Client: The target is a bacterial four helix bundle protein: MNFEHLDVWKRSVKLSCEIYKSTANLKDYGFRDQLTRSALSVPSNIAEGVCRESFKEKSRFIDIARASLGEARTQIYIGDEIGYLPKGISQVWVLETKELAAMLTSLKNRFDSA

The starting nanobody, numbered sequentially along its chain, is: EVQLVESGGGLVQPGRSLTLSCAASGFTVSNYVNGWYRQAPGKQRELVAAILGDRTAYADSVKGRFTISRDNAKNSIYLQMNSLRPEDTALYYCAIELPGGVGPGSRGPVYYWGQGTQVTVSS

Structure prediction before any mutation:
């Protein structure tokens, strides 16, 4: 399975790039670094999972990617609340993290059933 | 100078449709998050819909009824409002959202707003 062709990988890469670009000027470096790290972990763990041979290991890394989405979504909610992030972009990103999480759940179930 | 000019509001009966338009100048709308907000009397301004690239988000109260879109050639943003209800009555604003602030004590995001266009849904 070539992870570059997975929609969930492509969309998580795009989300990570958007978060980097949108937070580049944020001077709260601790918050910026946490959010960008969480977002970057999503496509990284998807790719690593797909590259593993055993379905057990594939599923484990997909689960880690899914957890990273929860982490990123939490940080987006906080960024919105404290005024670091615009309302519109926050809602777009929150929805994307939920959709990506659902896609990863489906992918994990396929690996678990293999 | 950034200018956003909304149009298309009016008085309509429940169940009818309206299309709101927002013409932007001084900005290329495709580079930023674009949004429609609304403010009903006595309430806070709320996000109705947002678009970034090919992705959209909607308030729960308008999902399935409203559609945000963008025409990059016309540098314009639209809100198609179907199945209008009395609770949709509000002043509707177009917005462009810029990323968060810089420097110590971060200033937060910058919004550019239009003047608003009134939508009244009443029989």
């Amino acid at each position: 399975m070539n992870f570059e062709h997975l929609d969930v990988w492509k969309r998580s890469v795009k989300l990570s790039c958007e978060i980097y670009k949108s937070t580049a000027n944020l001077k709260d470096y601790g918050f910026r670094d946490q959010l960008t790290r969480s977002a970057l972990s999503v496509p990284s763990n998807i790719a690593e999972g797909v590259c593993r041979e055993s379905f057990k290991e594939k599923s484990r890394f997909i689960d880690i990617a899914r957890a990273s989405l929860g982490e990123a979504r939490t940080q987006i909610y906080i960024g919105d609340e404290i005024g670091y992030l615009p309302k519109g972009i926050s809602q777009v990103w929150v929805l994307e993290t939920k959709e990506l999480a659902a896609m990863l759940t489906s992918l994990k179930n396929r690996f678990d059933s293999a | 100078e950034v200018q956003l000019v909304e149009s298309g509001g009016g008085l309509v009966q429940p169940g009818r449709s309206l299309t709101l338009s927002c013409a932007a100048s001084g900005f290329t709308v495709s580079n930023y998050v674009n949004g429609w907000y609304r403010q009903a009397p006595g309430k806070q301004r709320e996000l109705v819909a947002a678009i970034l690239g090919d992705r959209t988000a909607y308030a729960d109260s308008v999902k399935g009824r409203f559609t945000i879109s963008r025409d990059n050639a016309k540098n314009s943003i639209y809100l198609q409002m179907n199945s209008l209800r009395p609770e949709d009555t509000a002043l509707y604003y177009c917005a462009i959202e810029l990323p968060g602030g810089v420097g110590p004590g971060s200033r937060g995001p910058v919004y550019y707003w239009g003047q608003g266009t009134q939508v009244t849904v009443s029989s």

Consultant: All structures and binding effects discussed here are computed predictions rather than measurements.

Client: The binder's Leu98, in CDR3, only grazes target Pro86. Does L98T compromise binding relative to the starting parent?

Consultant: No, it is predicted to match it. Threonine grazes the same proline, so this side chain probably contributes little, although binder Tyr58 loses a backbone hydrogen bond to target Gln91. The parent stays.

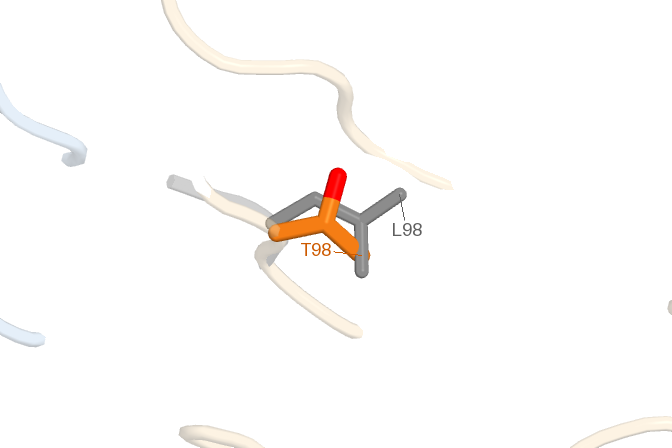
L98T, with the old side chain gray and the new one orange; target residues, blue in close-ups, are too distant to appear here. Each close-up shows one of several predicted models, with close polar atoms joined by dashes; some don't hold up in repeat predictions, and the text doesn't count them.

Client: Val102 in CDR3 brushes target Asn25. What does V102H do to the strength of the complex?

Consultant: Nothing notable is predicted. Histidine brushes Asn25 just as lightly, suggesting a peripheral position.

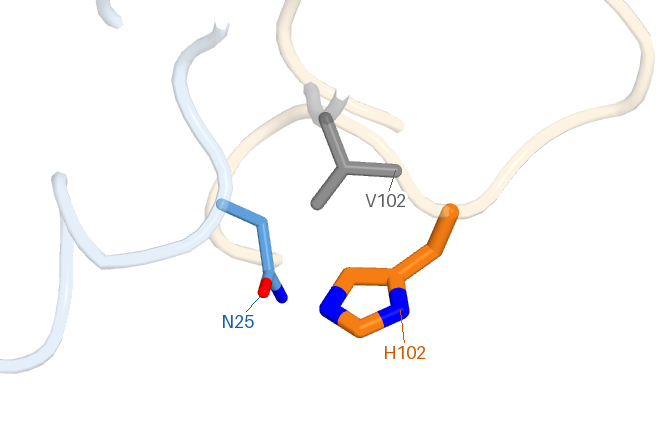
V102H near target Asn25, with the old binder laid onto the new pose.

Client: Asp54 in CDR2 forms a salt bridge with target Lys14. Does the nanobody bind better with D54S?

Consultant: No, predicted binding is about the same. Serine makes no lasting contact, so the bridge seems dispensable, perhaps because water competes for those charges.

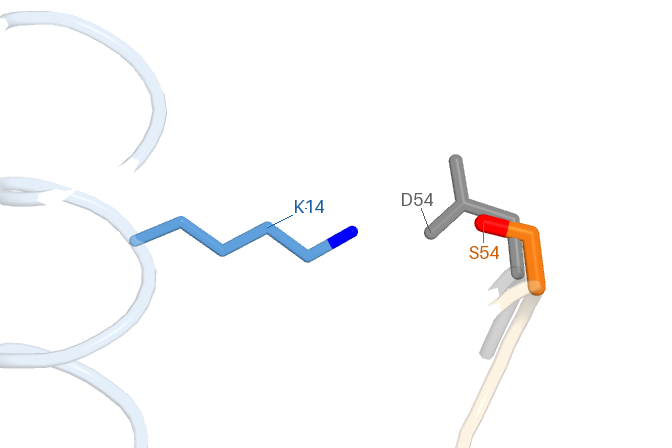
D54S beside target Lys14.

Client: Ala50 in CDR2 rests on target Gly88, and Pro109 in CDR3 on target Gly83, Leu85 and Pro86. In which direction do A50L and P109W together push binding?

Consultant: Sharply downward in the prediction, with no reliable binding arrangement. Either larger side chain could crowd a close fit, but their effects cannot be separated.

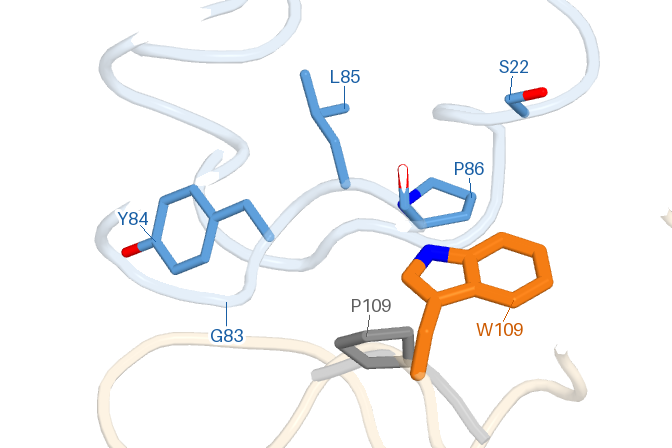
P109W with target Ser22 and Gly83 through Pro86.

Client: Glu97 in CDR3 lies against target Pro86 and Gly88 and hydrogen-bonds to the backbone of Gly88 and Ile89. Does E97V compromise binding relative to the parent?

Consultant: Yes, predicted binding suffers. Valine only skims Pro86, and its hydrocarbon side chain cannot accept hydrogen bonds. That loss probably outweighs the packing gained elsewhere, on target Glu18 and Tyr84.

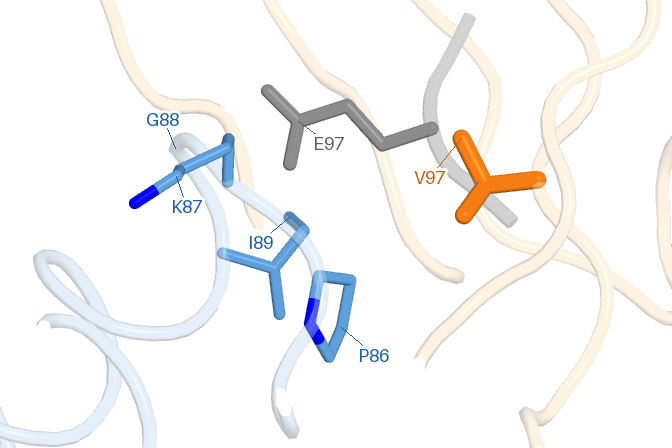
E97V with target Pro86 through Ile89.

Client: In CDR3, Gly108 grazes target Gly83, while Tyr111 packs against target Pro86 and hydrogen-bonds to the Lys87 backbone. What do G108T and Y111W do to the strength of the complex?

Consultant: They are predicted to weaken it greatly, leaving the binder's placement uncertain. Tryptophan is bulkier and lacks tyrosine's hydroxyl, and threonine restricts the backbone more than glycine; either might be responsible.

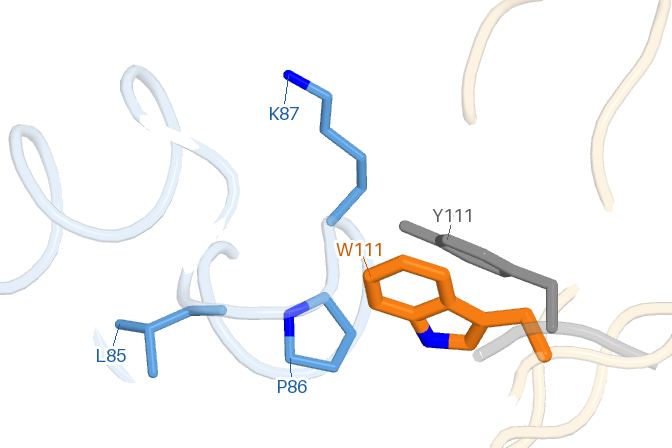
Y111W laid onto the parent's pose, with target Leu85, Pro86 and Lys87.

Client: Leu52 in CDR2 sits against target Ile89. Does the design bind better with L52R?

Consultant: No, it is expected to bind far worse, and no dependable pose emerges. A long, charged side chain probably suits this hydrophobic contact poorly.

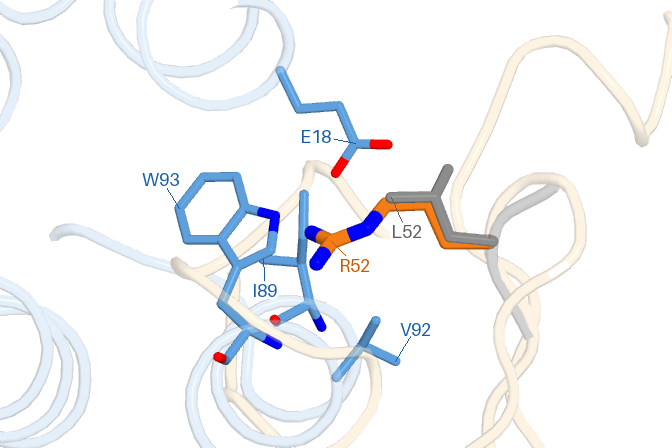
L52R laid onto the parent's pose, with target Glu18, Ile89, Val92 and Trp93.

Client: Binder Glu97 reaches the backbone of target Gly88 and Ile89. In which direction does E97D push binding?

Consultant: Steeply downward, by prediction, without a trustworthy pose. Aspartate keeps the charge but is one carbon shorter, which suggests that reach matters and charge alone is insufficient.

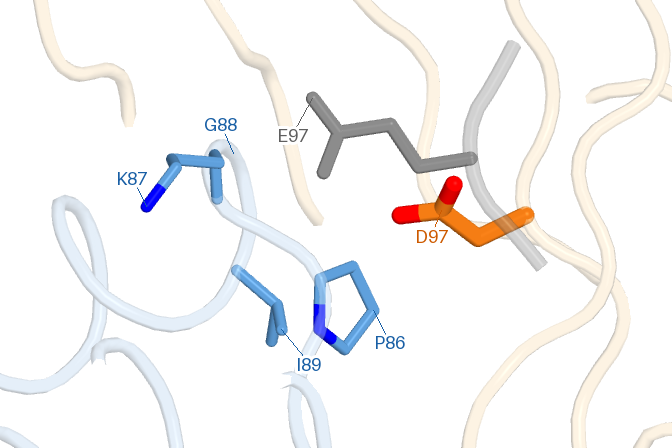
E97D with target Pro86 through Ile89.

Client: Binder Tyr111 covers target Pro86 and bonds to the Lys87 backbone. Does Y111L compromise binding?

Consultant: Yes, the modelled binding is weaker. Leucine loses the hydrogen bond and hardly reaches Pro86, while binder Leu52 comes off target Ile89. Tyrosine likely fits because its ring offers proline a flat face while its hydroxyl reaches the backbone.

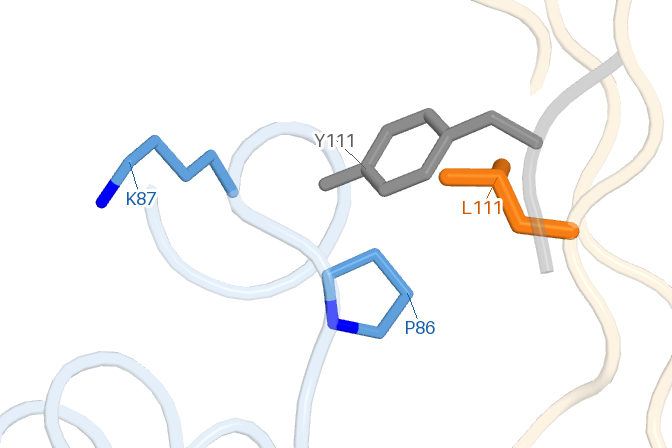
Y111L with target Pro86 and Lys87.

Client: Ser106 in CDR3 has no consistent partner on the target. What does S106T do to the strength of the complex?

Consultant: Nothing notable in the prediction. Threonine meets target Lys27, but binder Tyr58 loses its backbone bond to target Gln91, possibly an even trade. The starting design is still the parent.

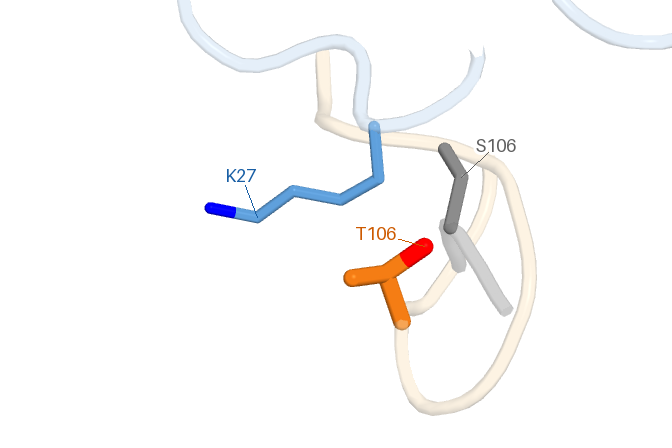
S106T near target Lys27, with the old binder laid onto the new pose.

Client: Binder Pro109 leans on target Gly83, Leu85 and Pro86. Does the nanobody bind better with P109A?

Consultant: Yes, predicted binding is better, and this design becomes the parent. Alanine still touches Leu85 and Pro86 and adds a backbone-to-backbone hydrogen bond with Gly83, plausibly because it has the amide hydrogen that proline lacks. Binder Tyr37 also gains a bond to the backbone of target Gly88.

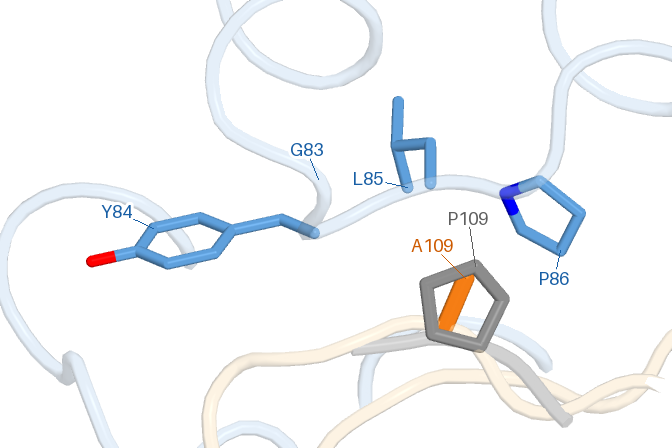
P109A with target Gly83 through Pro86.

Client: Val33 in CDR1 contacts target Gly88 and Ile89, whose backbone binder Glu97 holds. In which direction do V33G and E97F push binding?

Consultant: Far downward, as computed. Glycine only grazes Ile89, while phenylalanine lies against target Pro86, Gly88 and Ile89 without hydrogen bonding. Losing glutamate's bonds is a plausible cause, though this design isolates neither mutation.

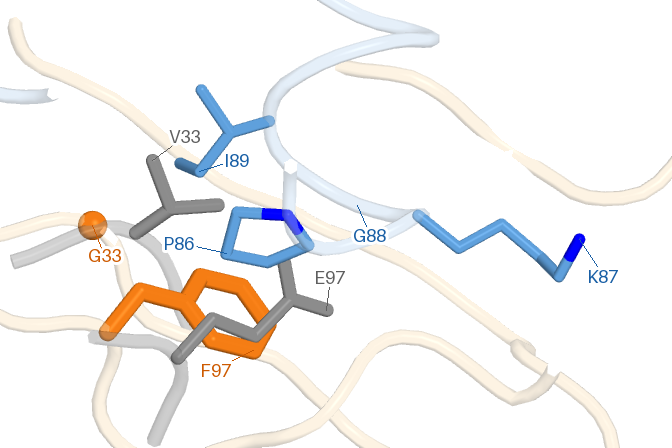
E97F and V33G with target Pro86 through Ile89.

Client: In CDR3, Gly100 lightly touches target Ser22, Asn25, Leu26 and Tyr84, and Ser106 now skims target Lys27. Do G100Q and S106G compromise binding relative to the parent?

Consultant: No, they are predicted to match it, and neither is kept. Glutamine settles against Leu26 and glycine still skims Lys27, while binder Leu52 loses a contact with target Glu18. These changes may cancel.

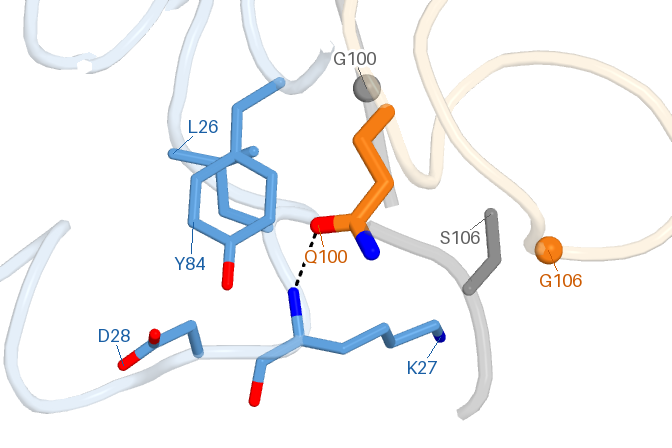
G100Q and S106G with target Leu26, Lys27, Asp28 and Tyr84.

Client: What does E97Y, replacing the binder glutamate bonded to target Gly88 and Ile89, do to the strength of the complex?

Consultant: It weakens the predicted complex severely, and no pose is convincing. Tyrosine can hydrogen-bond, but its bulky ring presumably cannot put the hydroxyl where the carboxylate sits.

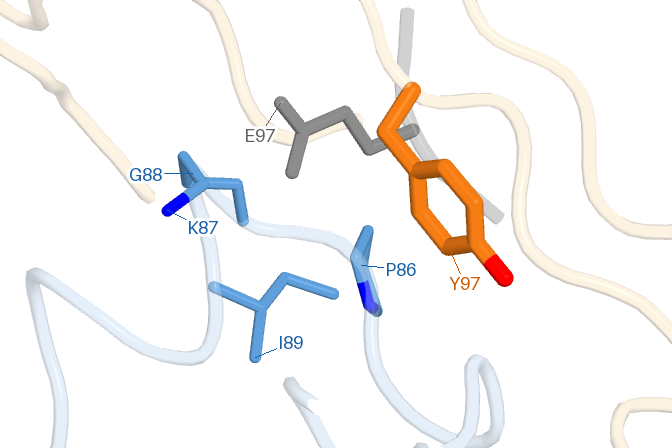
E97Y with target Pro86 through Ile89.

Client: In CDR3, Gly103 makes no stable target contact, and Gly108 brushes target Gly83 and Tyr84. Does the design bind better with G103V and G108H?

Consultant: Yes, it is predicted to, and both mutations join P109A in the parent. Histidine packs against Gly83 and Tyr84 and hydrogen-bonds to the backbone of target Ile82, although binder Tyr37 loses its bond. Val103 still has no partner, so histidine looks the likelier contributor, but valine could influence the loop's shape.

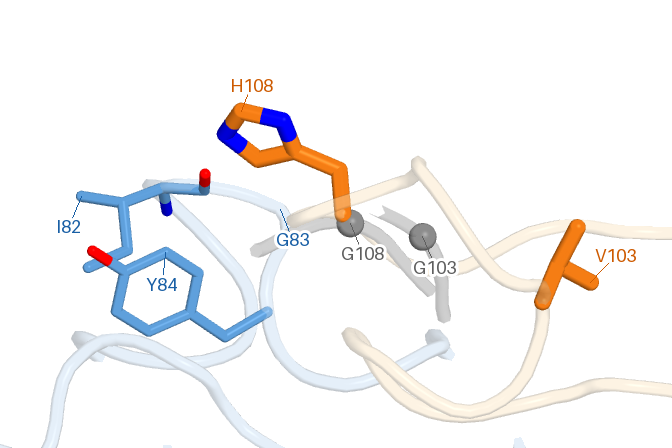
G108H and G103V with target Ile82, Gly83 and Tyr84.

Client: Binder Glu97 retains its backbone bonds and touches target Pro86, while Gly101 in CDR3 grazes target Asn25. In which direction do E97W and G101L push binding?

Consultant: Strongly downward in the model, and the binder shifts. Tryptophan rests on target Leu85 and Pro86 without the hydrogen bonds, leucine finds no lasting contact, and packing is lost at target Gly88, Gln91 and Val92. This fits a need for glutamate, though G101L may contribute.

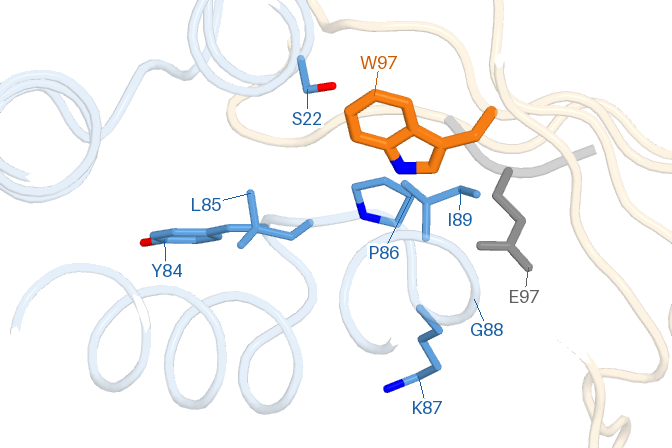
E97W with target Ser22 and Tyr84 through Ile89.

Client: Binder Val33 still sits against target Gly88 and Ile89. Does V33G alone compromise binding relative to the parent?

Consultant: No, it is a predicted improvement and is carried forward. Glycine scarcely touches Ile89, but binder Leu52, Glu97 and Pro99 gain packing on target Trp93, Gly88 and Ile89, respectively. Removing valine may let these neighbors settle closer. It also points to E97F as the problem in the earlier pair, although the parent differs.

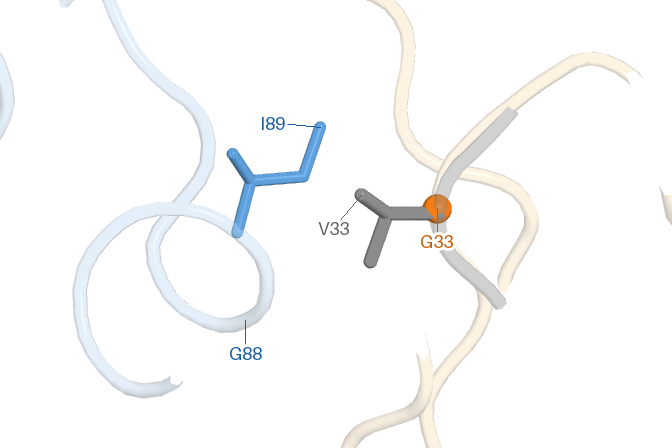
V33G with target Gly88 and Ile89.

Client: In CDR3, Gly100 now makes backbone-to-backbone hydrogen bonds with target Leu26 and Tyr84, and Arg107 lies against target Lys27. What do G100D and R107F do to the strength of the complex?

Consultant: They are expected to weaken it greatly, with no reliable pose to explain why. Aspartate might bury a charge where the backbones meet, but R107F could matter too. Glutamine's earlier tolerance at position 100 cautions against blaming size alone.

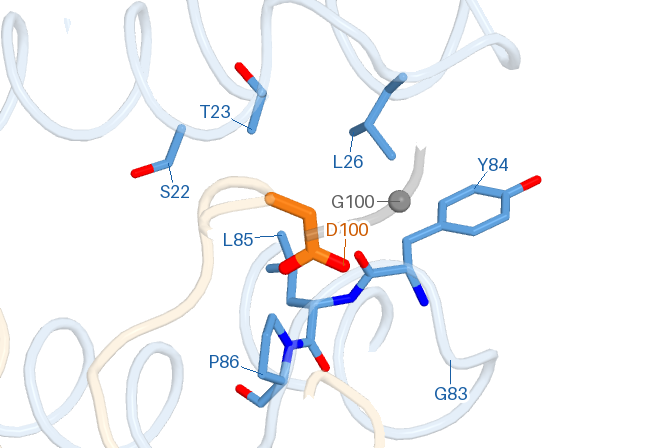
G100D laid onto the parent's pose, with target residues including Ser22, Leu26 and Tyr84.

Client: Binder Leu52 now nestles against target Ile89 and Trp93. Does the nanobody bind better with L52N?

Consultant: No, predicted binding is far worse, and the placement is uncertain. Asparagine is near leucine's size but polar. Together with the arginine result, that suggests this patch needs a hydrophobic partner.

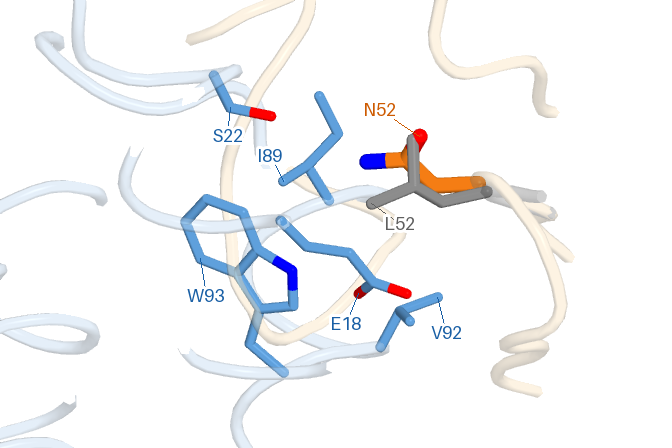
L52N laid onto the parent's pose, with target residues including Ile89, Val92 and Trp93.

Client: Which design is best overall?

Consultant: The one carrying V33G, G103V, G108H and P109A. It is predicted to bind far better than the start, with a confidently modelled interface: EVQLVESGGGLVQPGRSLTLSCAASGFTVSNYGNGWYRQAPGKQRELVAAILGDRTAYADSVKGRFTISRDNAKNSIYLQMNSLRPEDTALYYCAIELPGGVVPGSRHAVYYWGQGTQVTVSS

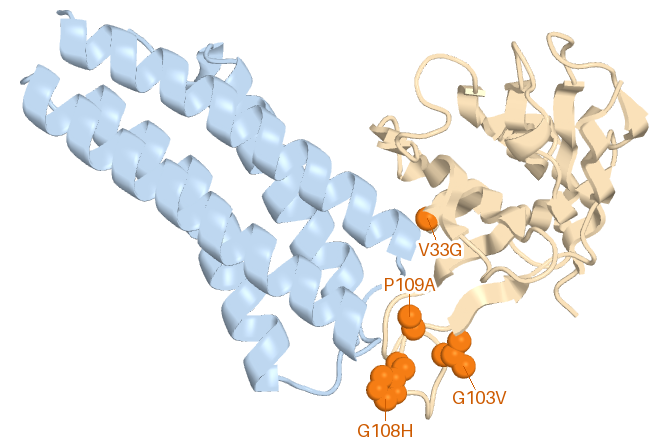
The final complex, with the target pale blue, the binder pale orange and side chains that differ from the start as orange spheres.

Client: What does this target want from a binder?

Consultant: The predictions favor hydrogen bonds to the target's backbone from Ile82 to Ile89, with packing around its Pro86. On the binder, that means glutamate's reach and carboxylate at 97, tyrosine's ring and hydroxyl at 111, and a small residue with a free backbone amide at 109. Histidine at 108, favored together with Val103, extends that bonding, as does the Gly100 backbone. Hydrophobic leucine at 52 suits target Ile89 and Trp93, and glycine at 33 appears to leave room for closer packing.

Binder positions 54, 98, 102 and 106 tolerate the mutations tried. The predictions argue against shorter, aliphatic or aromatic replacements at 97, polar or charged residues at 52, and leucine at 111. Added bulk at 50, 109 or 111 and negative charge at 100 also warrant caution, though that evidence comes only from paired mutations.